Changing a nanobody's side chains against a putative anti-sigma factor kinase

The target is a putative anti-sigma regulatory factor and serine/threonine protein kinase from Chlorobiaceae, possibly just one domain of it: MRCIFSIMPVYDLKLASSFDECRKLRDYLAVMADREGFSQAFFEELELVVKEAFVNAVRHGNGADNEDVPVMLHFDSFTDESGSILLIEVADCGNGFAMYEIENPALSSHDMKLSGRGVFLIGCFAEFMDQVCDETGCRLTLRMRPY

The starting binder is a nanobody (VHH): QVQLVESGGGSVQAGGSLRLSCAASGNTLSDYAVGWFRQAPGKEREGVAALIEKLGVTYYADSVKGRFTVSLDNAKNTVYLQMNSLKPEDTALYYCAAVKHVSLRERLRPGAYNYWGQGTQVTVSA

Here is the predicted structure of the unmutated complex.
Amino acid sequence: MRCIFSIMPVYDLKLASSFDECRKLRDYLAVMADREGFSQAFFEELELVVKEAFVNAVRHGNGADNEDVPVMLHFDSFTDESGSILLIEVADCGNGFAMYEIENPALSSHDMKLSGRGVFLIGCFAEFMDQVCDETGCRLTLRMRPY
Amino acid sequence: QVQLVESGGGSVQAGGSLRLSCAASGNTLSDYAVGWFRQAPGKEREGVAALIEKLGVTYYADSVKGRFTVSLDNAKNTVYLQMNSLKPEDTALYYCAAVKHVSLRERLRPGAYNYWGQGTQVTVSA
Repeated sequence: MRCIFSIMPVYDLKLASSFDECRKLRDYLAVMADREGFSQAFFEELELVVKEAFVNAVRHGNGADNEDVPVMLHFDSFTDESGSILLIEVADCGNGFAMYEIENPALSSHDMKLSGRGVFLIGCFAEFMDQVCDETGCRLTLRMRPY
Repeated sequence: QVQLVESGGGSVQAGGSLRLSCAASGNTLSDYAVGWFRQAPGKEREGVAALIEKLGVTYYADSVKGRFTVSLDNAKNTVYLQMNSLKPEDTALYYCAAVKHVSLRERLRPGAYNYWGQGTQVTVSA
């Protein structure tokens, strides 16, 4: 599906499913944070959250060594009655596992470390809003409140 | 499964207002993304507004921002589109649509929606 061009800023990012893409991710977030006026402290929280969501998408959604299947990121920044909002969507083209399944302690012993600290870090700074999985992959939606 | 019925269309002079209603049966709209779409003669269907109650967000096409407002009445299971400062270019058949899940990127894309109403005509005269 082709992206429709717009004269307004669009925060869409397509990354290869590879840990090597984390530098591109950080650079993109830095530009967005500067454009939106996010504080340095918030940017650090944002980078931690989005990096962890991206790494999870690479590791479990698209496979760690399948660089041909992209991870798609989308960001919506706006203001509501409670203040500034940032919605973050991270989508993979993996085998359709959900974040709940990654957090399940009944998974193999090798899988327990993958779900614990990363999900905890996301939960420290972001709200889990939705996760939808099917045969073609998973889409995770998070909410943060910029400052 | 949800069934959608639009109402509230009609004719109005430019600068006027109309409120469209989209009543749902079967399932609660608060569990769905709900969109308003329109199609003018000879043109493709385009997104006008979307409401995703679960996320607490509304979205608008640039052409209607500041003039149109989408809202949900949970008690009546009805989504509204308040259209103010109407222009002749707003003349179209307006559709209500719903889908269980929609990506934020595709919130105003007709192809992302599964359930559709029959449409209600809005005509704005110069």

The site lies mainly on the target's strands, where hydrophobic and charged side chains sit close together. From the binder's CDR2 loop, Lys54 forms a salt bridge with the target's Asp130, Leu55 rests on Met129 and Thr141, Val57 meets Phe78, and Tyr59 hydrogen bonds to Asp76. From CDR3, His101 lies against the target's Val132, Ser103 against Arg139 and Arg105 against His74. The binder's Leu104 sits among the target's His74, Leu87 and Glu89, with a backbone hydrogen bond to that glutamate, and its Arg107 pairs with Asp76.

Residues are numbered sequentially along each chain, not by an antibody scheme. All structures and binding outcomes here are computed, and none is measured. Each variant makes one change to the template, the best design so far, and is compared with it.

Were the binder to take on R109W, the predicted result would be better binding. In CDR3, Arg109 has no lasting contact with the target, whereas tryptophan lies against the target's Arg2. An aromatic ring is a more natural neighbor for arginine than another positive charge is. However, the binder also shifts its position, and its Ser103 gains a hydrogen bond to the target's Glu89, so the benefit may come partly from the new fit. This variant becomes the template.

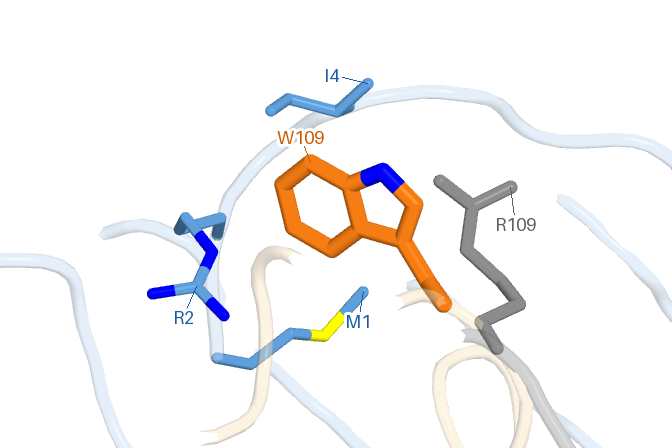
R109W is shown near the target's Met1, Arg2 and Ile4, with the old side chain in gray, the new one in orange and target residues in blue. Throughout, dashed lines are the polar contacts of just the one model drawn; some don't hold up in repeat predictions, and the text doesn't count them.

A quick look at Y59E suggests that it badly hurts predicted binding. The binder's Tyr59, in CDR2, rests against the target's Asp76 and hydrogen bonds to it. With glutamate there, the binder cannot be placed reliably, so no new contacts can be described. A likely cause is that the change removes both a ring and a hydrogen bond donor while bringing a negative charge toward an aspartate. The template keeps Tyr59.

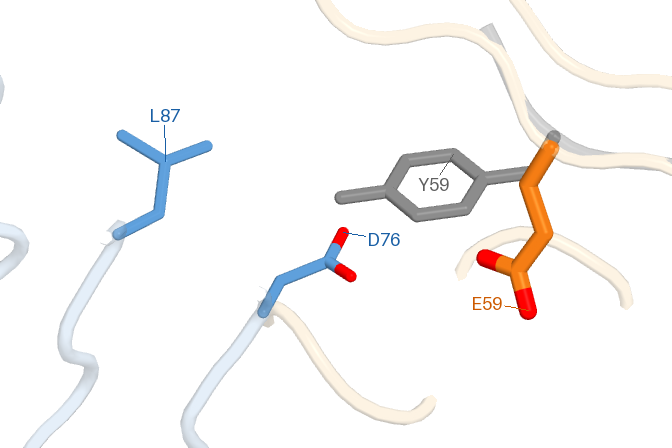
Y59E is laid onto the template's pose beside the target's Asp76 and Leu87.

R107K probably makes a better binder, according to the prediction. In the current template, Arg107 of CDR3 has lost its original pairing with the target's Asp76 and only grazes His74. Lysine forms a salt bridge with Asp76 again, and the binder shifts once more. Both side chains are positive, so the advantage seems to lie in how the slimmer lysine places its charge. The template now carries R109W and R107K.

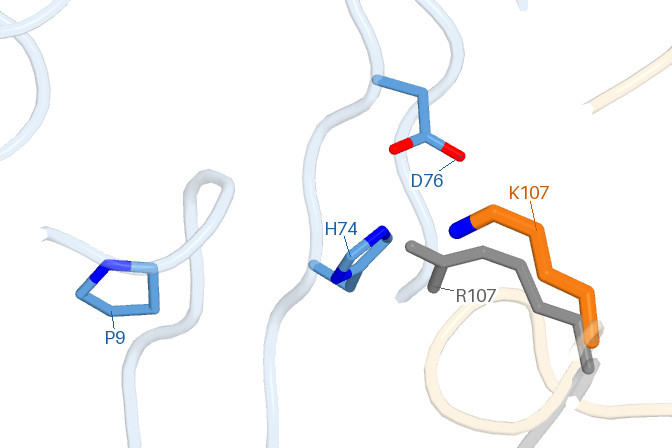
R107K is shown with the target's Pro9, His74 and Asp76.

Where S103N is made, the binder's predicted affinity falls sharply. Ser103, in CDR3, hydrogen bonds to the target's Glu89 while lying against Arg139. Asparagine stays against Arg139 and forms a hydrogen bond to it, but gives up the one to Glu89. The two bonds are apparently not interchangeable, and a short hydroxyl side chain may suit this spot better than a longer amide. Serine stays.

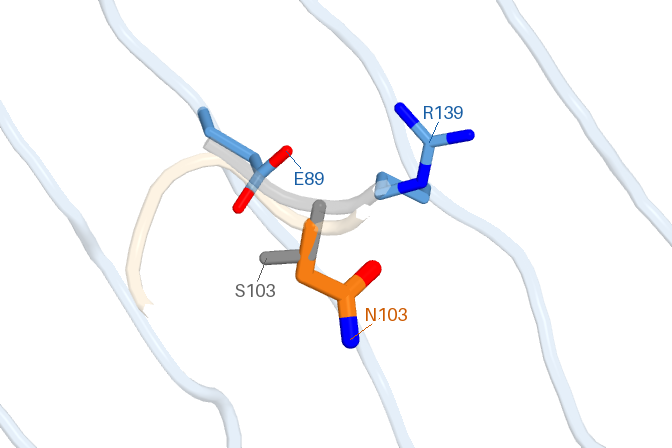
S103N is shown with the target's Glu89 and Arg139.

Versus the template, S103T is predicted to bind worse. Threonine keeps the contact with the target's Arg139, yet it does not reproduce serine's hydrogen bond to Glu89, despite having a hydroxyl of its own. Its extra methyl group may restrict where that hydroxyl can point. The change is dropped.

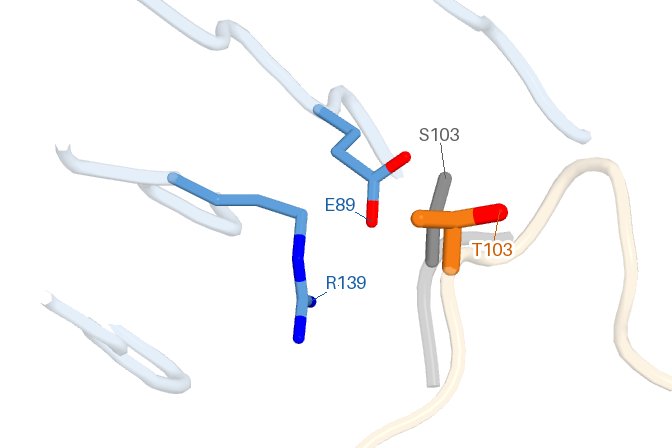
S103T is shown beside the target's Glu89 and Arg139.

The computed effect of S103W is much weaker engagement of the target. Tryptophan retains the contact with the target's Arg139 and extends to Ala91, but the hydrogen bond to Glu89 is gone. The added surface does not appear to repay that loss, and the template is unchanged.

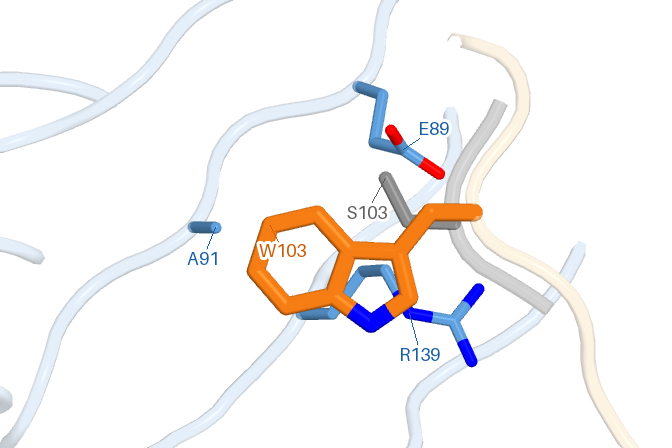
S103W is shown with the target's Glu89, Ala91 and Arg139.

Were the binder to take on R105L, the expected result would be a large loss of binding. In this template, Arg105 of CDR3 lies along the target's Met72 and His74 and forms a salt bridge with Asp12. The leucine variant yields no dependable placement on the target. Leucine could in principle supply hydrophobic contact, but it lacks the reach and charge to pair with an acidic residue, which may explain the loss. Arg105 is kept.

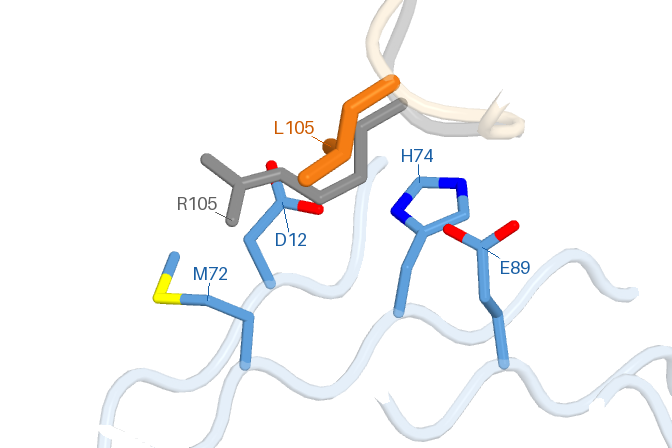
R105L is shown with the target's Asp12, Met72, His74 and Glu89.

A quick look at S103H suggests that it hurts predicted binding. Like asparagine, histidine rests on the target's Arg139 and hydrogen bonds to it, in place of serine's bond to Glu89. Being polar again seems insufficient when the polar group finds a different partner. The template retains serine.

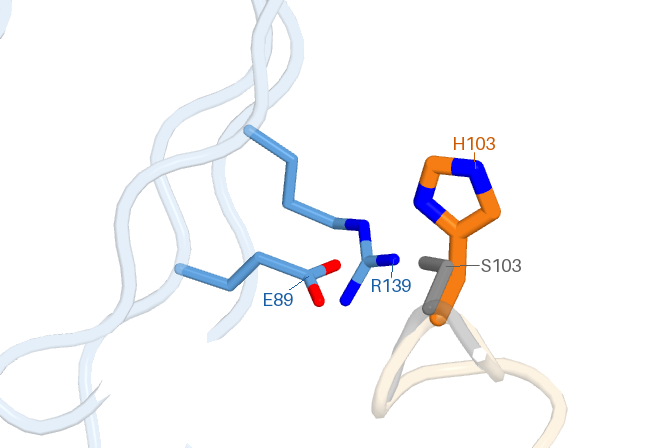
S103H is shown next to the target's Glu89 and Arg139.

S103I probably makes a far worse binder, according to the prediction. Isoleucine still touches the target's Arg139, but its side chain cannot hydrogen bond to Glu89. It puts a branched hydrocarbon near two charged groups, which is likely a poor exchange for a hydroxyl. The change is not carried forward.

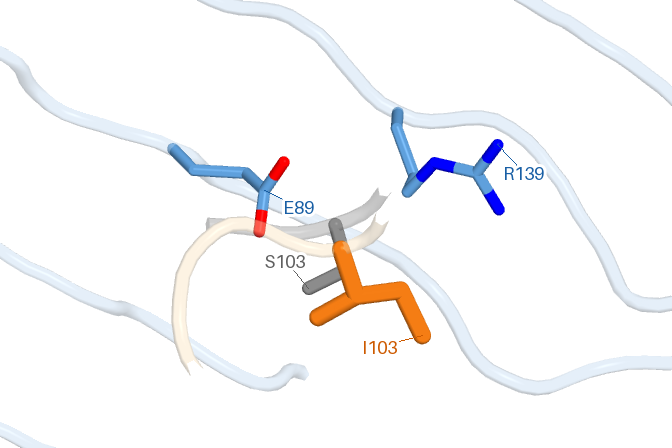
S103I is shown with the target's Glu89 and Arg139.

Where S103F is made, the binder's predicted affinity slips. Phenylalanine lies against the target's Glu89, Ala91 and Arg139, and the binder moves on the site. Touching Glu89 apparently does not substitute for hydrogen bonding to it, and serine remains. Every replacement so far loses that bond, which makes it a plausible shared cause. The contacts do not explain why some lose more than others, and neither does size, since phenylalanine fares better than the smaller asparagine.

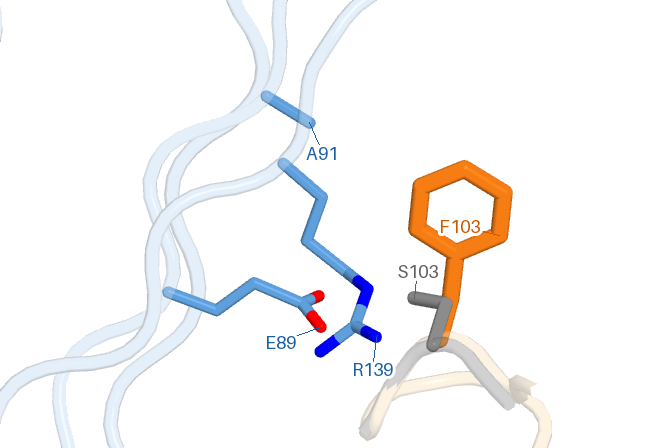
S103F is shown with the target's Glu89, Ala91 and Arg139.

Versus the template, L55Y is predicted to bind far better. Leu55, in CDR2, rests on the target's Met129 and Thr141. Tyrosine keeps both contacts and also reaches Leu87, and a hydrogen bond involving the backbone now links this position to the target's Arg143. The broader ring probably covers this largely nonpolar patch more fully, adding interactions without surrendering those leucine made. L55Y joins R109W and R107K in the template.

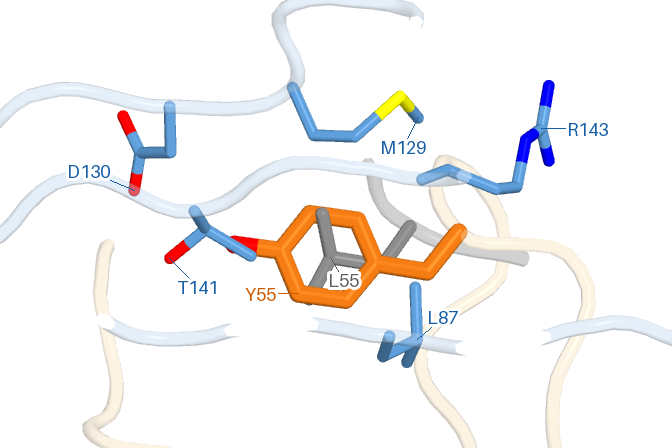
L55Y is shown with the target's Leu87, Met129, Asp130, Thr141 and Arg143.

The computed effect of Y59F is weaker engagement of the target. Tyr59 now lies against the target's Asp76 and Phe78 and still hydrogen bonds to Asp76. Phenylalanine, lacking the hydroxyl, loses that bond and rests on Asp76 and Leu87. Other contacts rearrange too. The binder's Tyr55 leaves Leu87 and gains a hydrogen bond to Asp130, its His101 loses a hydrogen bond to Asp130, and its Arg105 gains a salt bridge with Asp12. The loss is milder than with Y59E on an earlier template, suggesting that the ring does part of the job and the hydroxyl completes it. Tyr59 is kept.

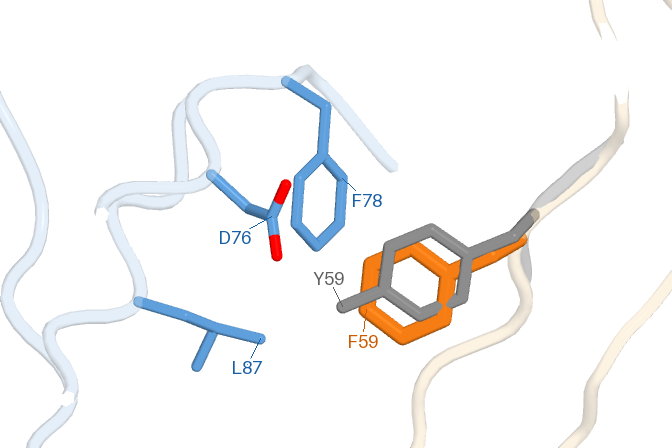
Y59F is shown with the target's Asp76, Phe78 and Leu87.

Were the binder to take on R105H, the predicted result would be a loss of binding. In the current template, Arg105 lies against the target's Ser6 and His74 and forms its salt bridge with Glu89. Histidine replaces these contacts with a hydrogen bond to Asp12. It is shorter and usually uncharged, so, like leucine, it probably cannot stand in for a long, positive side chain, although its polarity may soften the loss. Arginine stays.

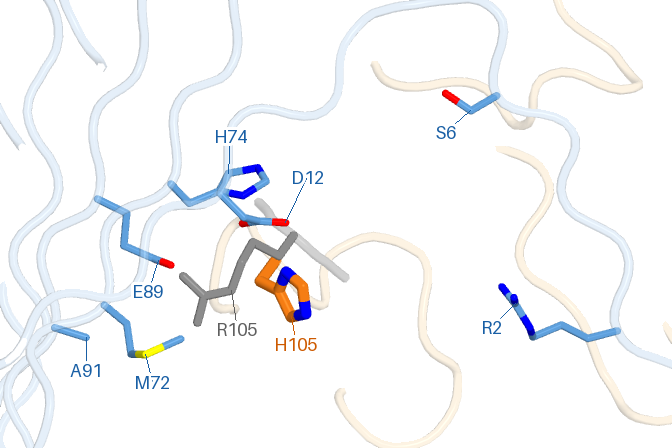
R105H is shown among target residues including Ser6, Asp12, His74 and Glu89.

A quick look at L104Q suggests that it severely hurts predicted binding. Leu104, in CDR3, nestles against the target's His74, Leu87 and Glu89 and makes a backbone hydrogen bond with Glu89. With glutamine, no trustworthy complex emerges. Glutamine could in principle make the same backbone bond, so the likelier problem is a polar amide in a place suited to a hydrophobic side chain. The template keeps Leu104.

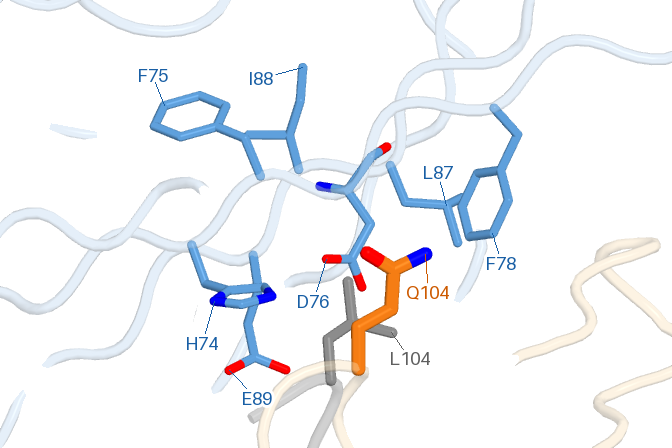
L104Q is laid onto the template's pose, with target residues including His74, Leu87 and Glu89.

S103T, now made on the template containing Tyr55, probably gives a worse binder, according to the prediction. This time threonine hydrogen bonds to the target's Arg139 as well as resting on it, and the binder's Tyr55 gains a hydrogen bond to Asp130. Serine's bond to Glu89 is lost as before, and the additions do not appear to compensate. Seeing the same result on two templates strengthens the case for serine, which stays.

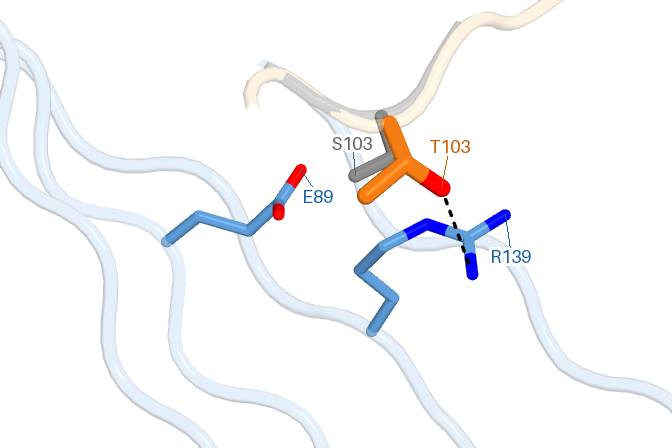
S103T in the Tyr55 template is shown with the target's Glu89 and Arg139.

The best design overall carries L55Y, R107K and R109W. It is predicted to bind far better than the starting nanobody, and its interface is modelled with confidence.

Its sequence is: QVQLVESGGGSVQAGGSLRLSCAASGNTLSDYAVGWFRQAPGKEREGVAALIEKYGVTYYADSVKGRFTVSLDNAKNTVYLQMNSLKPEDTALYYCAAVKHVSLREKLWPGAYNYWGQGTQVTVSA

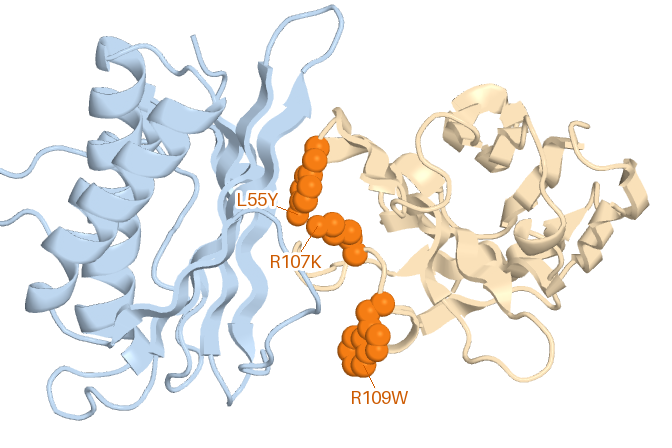
The whole final complex is shown with the target in pale blue, the binder in pale orange and the side chains that differ from the start as orange spheres.

The predictions favor a binder that covers the target's hydrophobic patch around Leu87 while satisfying the nearby acidic residues. For coverage, they favor tyrosine at binder position 55, spread over the target's Leu87, Met129 and Thr141, and leucine at 104, against His74 and Leu87. For the acids, they favor a small serine at 103 and a long, positive arginine at 105, both engaging the target's Glu89, together with tyrosine at 59 and lysine at 107, both engaging Asp76.

Tryptophan is preferred to arginine at 109, though it is not among the final interface contacts and may act through the binder's placement. The binder's Lys54 and His101 at the target's Asp130, and its Val57 on Phe78 and Leu87, also contribute contacts, but no variant tests them.

The predictions argue against a negative charge or a missing hydroxyl at position 59, a polar amide at 104, a shorter uncharged side chain at 105, and anything larger than serine at 103. On this target they favor added bulk where it extends hydrophobic contact, but not where it costs a hydrogen bond to Glu89.